A proline in a surface loop sits at the centre of this site on archaeal ribonuclease P protein component 4, with helices on one side and hydrophobic strand residues on the other. The binder is a nanobody. All structures and binding effects here are predicted, and none is measured.

Target: MNQRKKYAQRIARERIKILFSLAQERALEGDEELARRYVEHMVNLSKKYNVRIPRDMKRMYCKKCHTFLLPGKTAQVRLKKGKVVIKCLRCGAYKRYVYRK

Starting nanobody: QVQLQESGGGLVQAGGSLRLSCAASGRTDDVYSMGWFRQAPGKEREFVAAINLLLNMTKYVDSVKGRFTISRDNSKNTVYLEMNSLKPEDTAVYYCGAPDKNTYRFYTEELYAYWGQGTQVTVSS

Co-folded model of the target and the binder:
């Protein structure tokens, strides 16, 4: 990996962190559409620069429709048989992951 | 049904650090979020930081952003508040609490059903 590519990836990771924070703030304030657009931007940066979005961030938005997932508002979030089960209430998509205590 | 126990408070010089702990016991499967609130003498209790345990979603009051970090121990039903760059205005009794529902408003005191006894944090100049 050359120095210019490594530098661009570092910048992309920082911008993903910023976009995630903005998405969460807009979602908590009730601006669901702007939050979704910030999620789309961070996904597009991840694809463009081939950088991974951290797992903790990926769990908080819908992979299908990019809705920022809020328990009891935009998502149903339950613990079943040691797994966290998340239903997006905007598109109906599900995701599941193993819950570690 | 849920018991919360704080620890780690004490006296520290301005600029110093402390780590608070809050251990949950009892019906811990019903604990979806945990948070820290604080009450200075003569003031109302105010939100400090909280975490949704299923999503690791966090929220902080603006005055502590960049200085405090909330985290969790997956195996011990325990959350931590790492407090750095402490200021005299951080002096307060710190309370750990939890809502009784899985809610996106895990920072809203009125939704908290369970509380610990509080731990004193004193920051001297």
């Amino acid at each position: 990996m050359n120095q210019r590519k490594k530098y661009a990836q570092r910048i992309a990771r920082e911008r993903i962190k910023i976009l995630f924070s903005l998405a969460q703030e807009r979602a908590l304030e009730g601006d669901e559409e702007l939050a979704r657009r910030y999620v789309e931007h961070m996904v597009n940066l991840s694809k463009k620069y081939n950088v991974r979005i951290p797992r903790d961030m990926k769990r908080m938005y819908c992979k299908k429709c990019h809705t920022f997932l809020l328990p009891g508002k935009t998502a149903q979030v339950r613990l079943k048989k040691g797994k966290v089960v998340i239903k997006c209430l905007r598109c109906g998509a599900y995701k599941r992951y193993v819950y570690r205590k | 049904q849920v018991q919360l126990q704080e620890s780690g408070g004490g006296l520290v010089q301005a600029g110093g650090s402390l780590r608070l702990s809050c251990a949950a016991s009892g019906r811990t499967d019903d604990v979806y979020s945990m948070g820290w609130f604080r009450q200075a003498p003569g003031k109302e209790r105010e939100f400090v930081a909280a975490i949704n345990l299923l999503l690791n979603m966090t929220k902080y009051v603006d005055s502590v952003k960049g200085r405090f970090t909330i985290s969790r121990d997956n195996s011990k039903n325990t959350v931590y508040l790492e407090m750095n760059s402490l200021k005299p205005e951080d002096t307060a009794v710190y309370y750990c609490g939890a809502p009784d529902k899985n809610t996106y408003r895990f920072y809203t005191e009125e939704l908290y059903a369970y509380w610990g006894q509080g731990t004193q944090v004193t920051v001297s100049s």

Numbering is sequential along each chain, without antibody conventions. The proline, target P71, initially meets nanobody L55 in CDR2 and Y104 in CDR3. Each variant mutates the parent, the best nanobody so far, and is compared with it.

## Variant 1

D29E in CDR1, with L55T and M57R in CDR2, is predicted to bind much more weakly. No reliable pose emerges. In the parent, D29 pairs with target K101, while L55 and M57 cover hydrophobic target residues. Polar replacements probably suit that surface poorly, though no mutation is isolated.

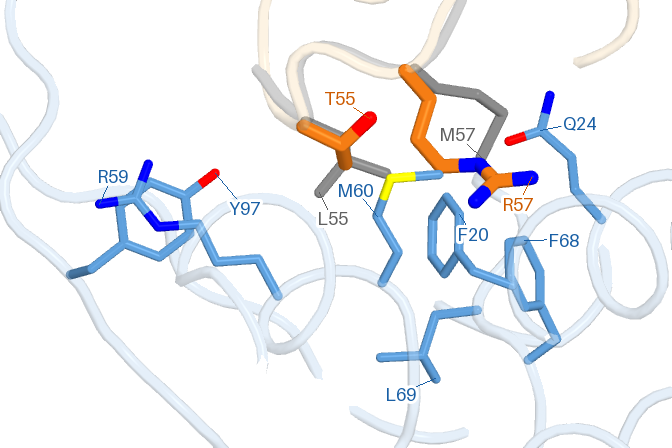
L55T and M57R (old side chains gray, new orange, target blue) are laid onto the parent's pose near target Q24, M60 and Y97. Throughout, dashed lines are the polar contacts of just the one model drawn; the text follows the consensus of the predictions, so the two can differ.

## Variant 2

L55A, with N102I and T103E in CDR3, sends computed binding far down. Again the pose is uncertain. Alanine probably cannot fill leucine's place among target P71, V77 and I86, and isoleucine cannot make N102's side-chain hydrogen bond to the target V77 backbone.

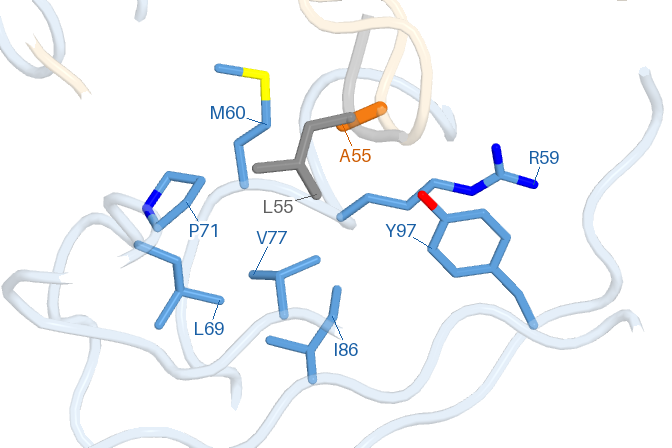
L55A is laid onto the parent's pose beside target P71, V77 and I86.

## Variant 3

N52L in CDR2 is predicted to bind more tightly. Asparagine only grazes target P71, whereas leucine rests against it, a likely better match for the nonpolar ring. Nanobody Y104 gives up packing there, while L54 gains target L79. N52L is carried forward.

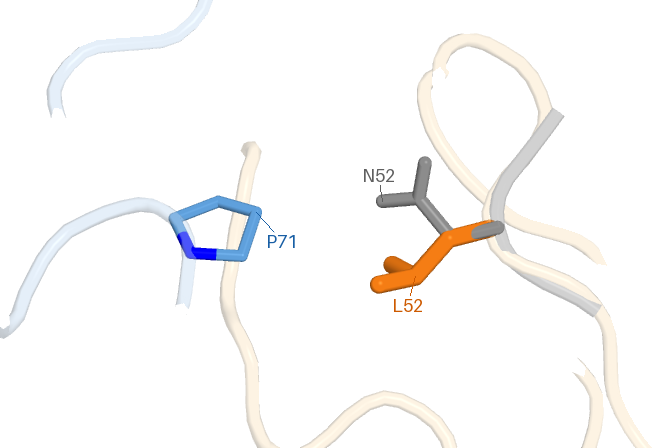
N52L is shown with target P71.

## Variant 4

L54I in CDR2 is predicted to destabilize the complex. Isoleucine keeps target V77, V84 and Y99 but misses L79, and nanobody L55 loses target I86. Branching nearer the backbone apparently fits these strands less well.

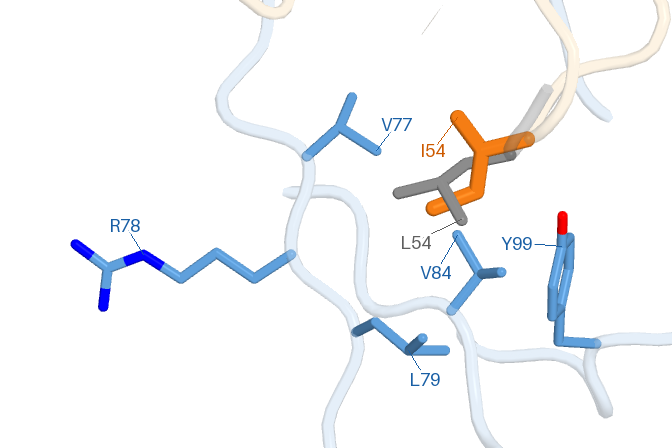
L54I is shown with target V77, L79, V84 and Y99.

## Variant 5

With M57F and the CDR3 mutation Y107I, computed binding goes down. Phenylalanine reaches target F20 but loses L28, F68 and L70, while I107 drops tyrosine's contact with target L28. Nanobody T58 also loses its backbone hydrogen bond to target Q24. Either mutation could be responsible.

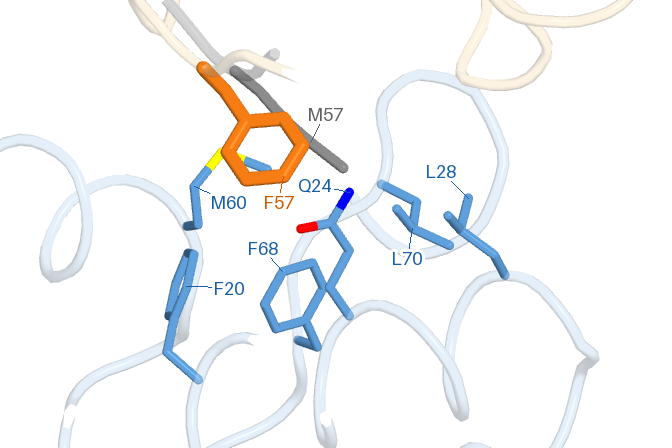
M57F is shown with target F20, Q24, M60 and L70.

## Variant 6

T58I in CDR2 is predicted to stabilize the complex. Both residues bond to target Q24 through the backbone, and no contact is gained, so the contacts leave the improvement unexplained. T58I joins the parent.

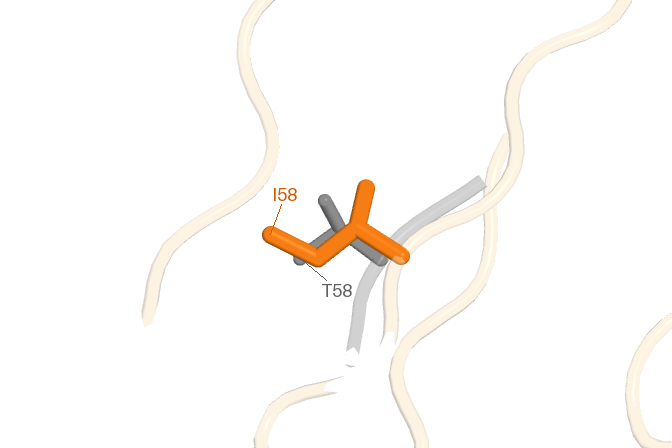
T58I is shown with no target residue near enough to draw.

## Variant 7

N56G and M57L in CDR2, with T108R in CDR3, leave computed binding about unchanged. Leucine trades target L70 for F20, glycine gives up asparagine's faint contacts with target D56 and M60, and R108 has no lasting partner. Opposing effects may cancel. The parent stays.

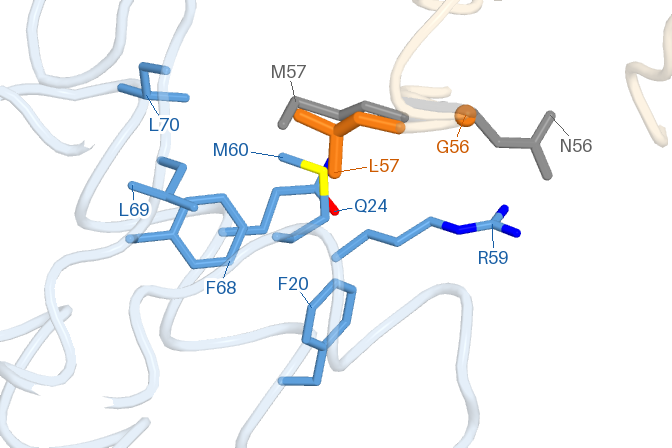
M57L and N56G are shown with target F20, R59, M60 and L70.

## Variant 8

M57L alone is predicted to bind much more weakly. Leucine keeps target Q24, M60 and F68 but loses L70, and nanobody L54 slips off target L79. Hydrophobicity alone seems insufficient here, and the other mutations in variant 7 probably offset a cost.

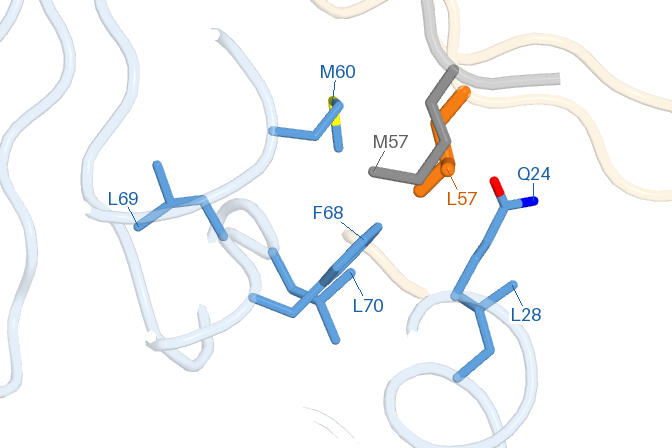
M57L is shown with target Q24, M60, F68 and L70.

## Variant 9

L53F in CDR2 plus Y104D is predicted to destabilize the complex greatly. Position 53 still only brushes target Y99. Aspartate keeps tyrosine's contacts with target L70 and K73 and its backbone bond to P71, but nanobody L55 loses target V77. A charge against nonpolar surface may be costly, though neither mutation is isolated.

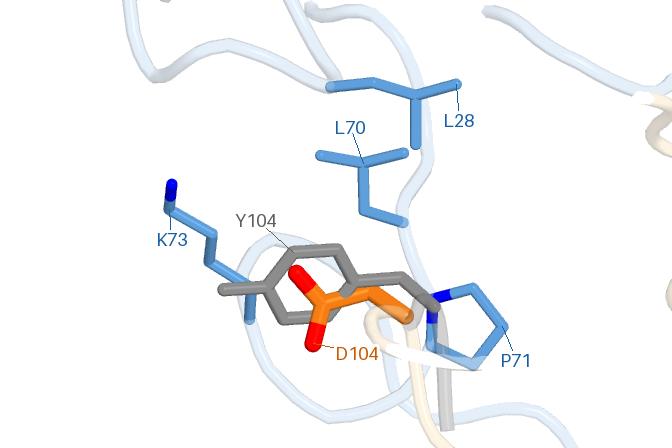
Y104D is shown with target L28, L70, P71 and K73.

## Variant 10

P99T in CDR3 makes little difference to computed binding. Neither residue steadily touches the target. Nanobody Y104 gains target L28, while M57 loses target Q24 and F68. The parent is retained.

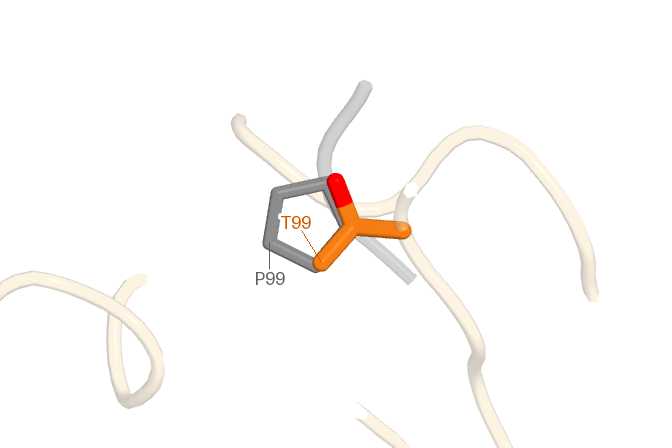
P99T is shown with no target residue within drawing range.

## Variant 11

Combining L55D and M57L is predicted to weaken binding greatly. No dependable pose is found. Burying a carboxylate among target P71, V77 and I86 is probably costly, but M57L is already harmful alone.

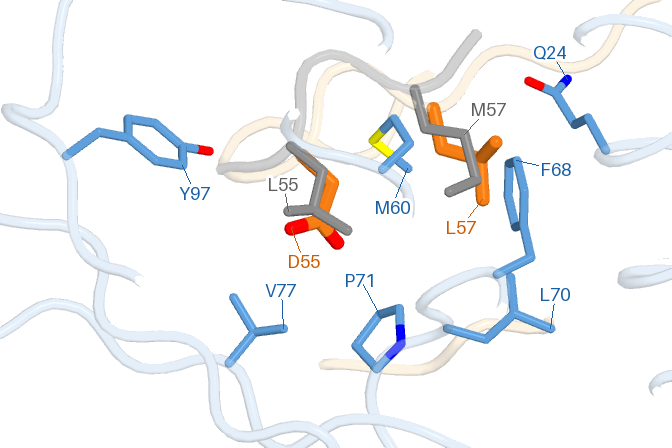
M57L and L55D are laid onto the parent's pose near target M60, P71 and V77.

## Variant 12

For L55V with K59W in CDR2, computed binding falls steeply. The nanobody adopts another pose. V55 leaves target P71, V77 and I86 for V84 and Y97, while W59 meets target Q24, M60 and P71, where lysine only skimmed L28. These new contacts apparently cannot replace the original fit.

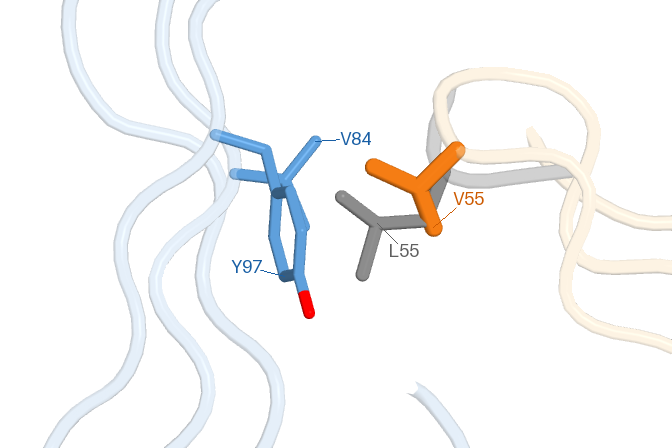
L55V is shown with target V84 and Y97, with the parent laid onto the new pose.

## Variant 13

N56G with P99T is predicted to bind more tightly. Neither new residue makes substantial contact, but nanobody L53 gains a backbone hydrogen bond to target Y99 as framework R72 loses its own bond there. Since P99T alone is neutral, glycine may help by letting CDR2 settle, although the pair could act together. Both are carried forward.

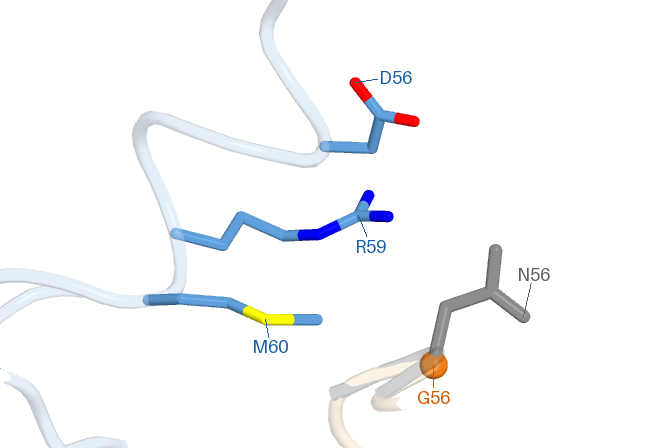
N56G is shown with target D56, R59 and M60.

## Variant 14

N102W is predicted to destabilize the complex severely. Tryptophan replaces the hydrogen bond to the target V77 backbone with packing against P71, V77 and L79. Its bulk seems to displace neighbours: nanobody L54 loses target V77, L53 its bond to target Y99, and D29 its salt bridge.

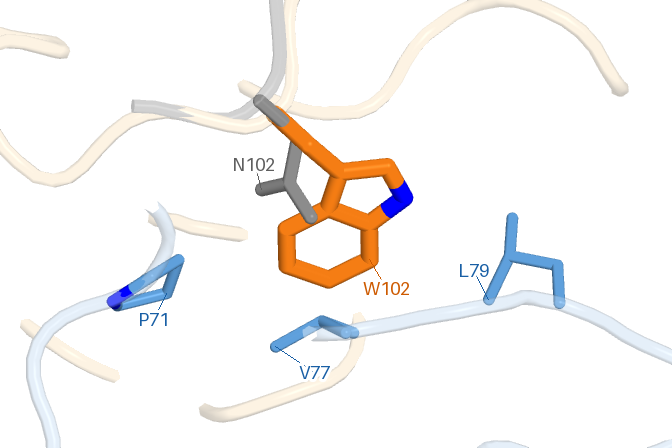
N102W is shown with target P71, V77 and L79.

## Variant 15

Computed binding drops sharply with Y104K. Lysine keeps target L70 and K73 but loses L28 and P71, including the backbone bond. A flexible cation beside target K73 is probably a poor substitute for a broad ring.

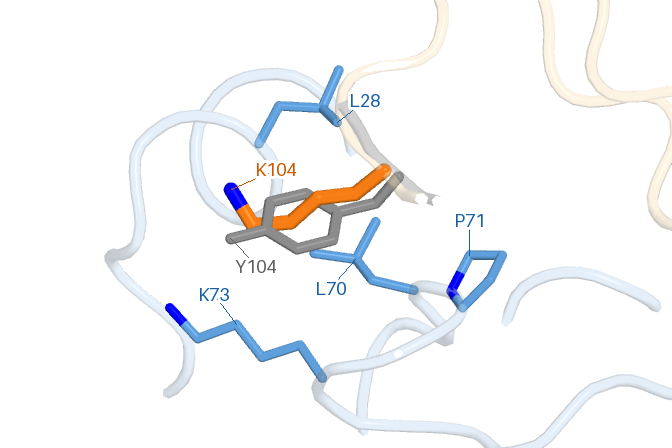
Y104K is shown with target L28, L70, P71 and K73.

## Variant 16

L53F, L54Y and Y107H together are predicted to bind far more weakly. F53 loses the backbone bond to target Y99, Y54 loses target V77, and H107 loses a faint contact with target L28. Aromatic rings may crowd this part of CDR2, but the effects cannot be separated.

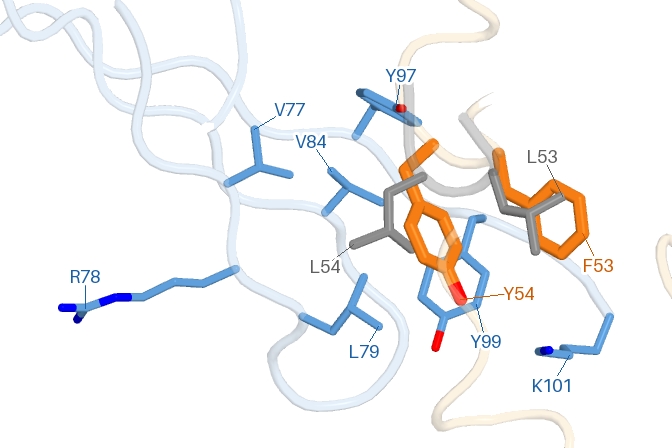
L54Y and L53F are shown with target V77, L79, V84 and Y99.

## Variant 17

M57L, now on the parent carrying G56 and T99, is predicted to bind more weakly. Leucine exchanges target L70 for F68, and nanobody L54 loses target V84. The repeated loss of L70 suggests a mismatch in shape.

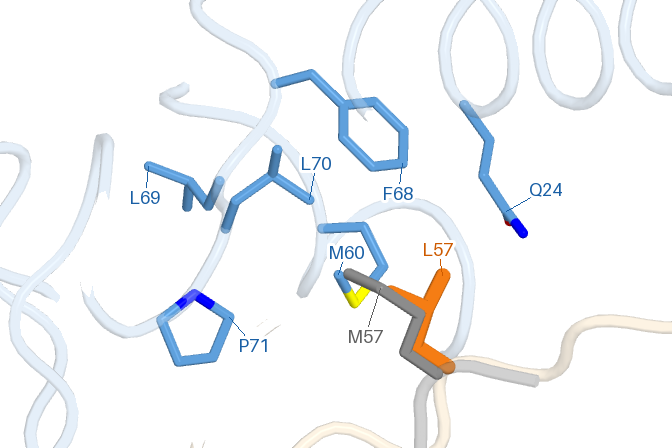
M57L is shown with target Q24, M60, F68 and L70.

## Variant 18

With S33G in CDR1, M57V and T108R, computed binding goes up. Valine keeps target M60 and L70 and trades Q24 for L28, while G33 and R108 make no steady contact. Nanobody K59 gains a salt bridge to target E29, and N102 swaps its hydrogen bond for contact with target P71. Compact valine may fit well, but no mutation is isolated. All three are kept.

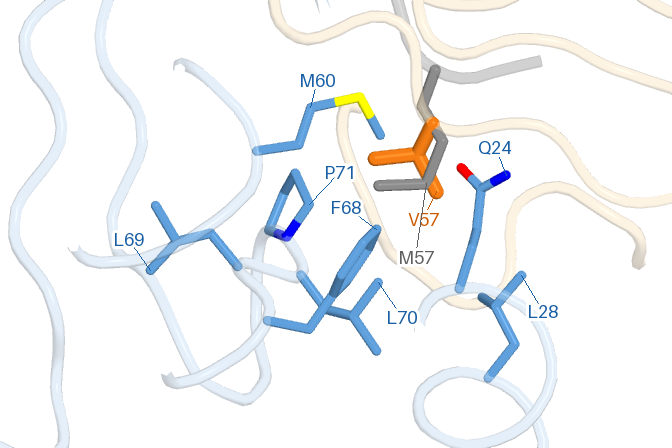
M57V is shown with target L28, M60 and L70.

## What the target wants

Variant 18 is the best overall, carrying S33G, N52L, N56G, M57V, T58I, P99T and T108R. It is predicted to bind far more tightly than the start, with a confidently modelled interface.

Final nanobody: QVQLQESGGGLVQAGGSLRLSCAASGRTDDVYGMGWFRQAPGKEREFVAAILLLLGVIKYVDSVKGRFTISRDNSKNTVYLEMNSLKPEDTAVYYCGATDKNTYRFYREELYAYWGQGTQVTVSS

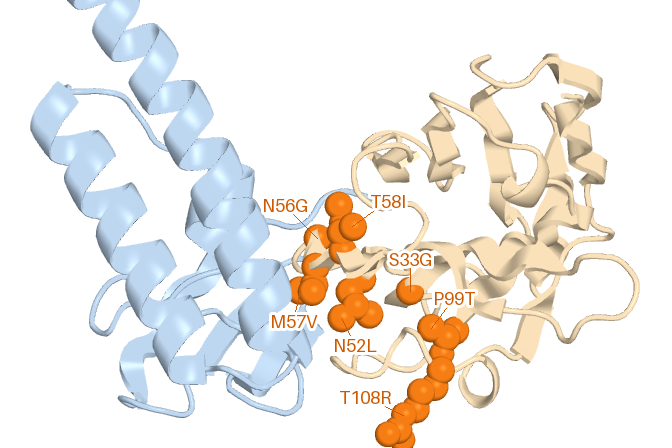
The final complex shows the target in pale blue, the nanobody in pale orange and the mutated side chains as orange spheres.

The predictions favor a closely fitted, aliphatic CDR2. Nanobody L52 and L55 cover target P71, with L55 also reaching V77 and I86. Leucine at 54 suits target V77, V84 and Y99, and its backbone bonds to Y97. Position 57 appears to need a hydrophobic side chain that reaches both target M60 and L70, as valine and methionine do. Glycine at 56 and isoleucine at 58 accompany predicted gains for less certain reasons.

In CDR3, the predictions favor tyrosine at 104, lying along target L70, G72 and K73 with a backbone bond to P71, and asparagine over tryptophan at 102. Nanobody K59 and framework K65 complement target E29 and E25.

They disfavor isoleucine at 54, leucine at 57, bulk at 102 and charge at 104. Smaller or polar residues at 55 and aromatics at 53 or 54 also look best avoided, though these appear only alongside other mutations.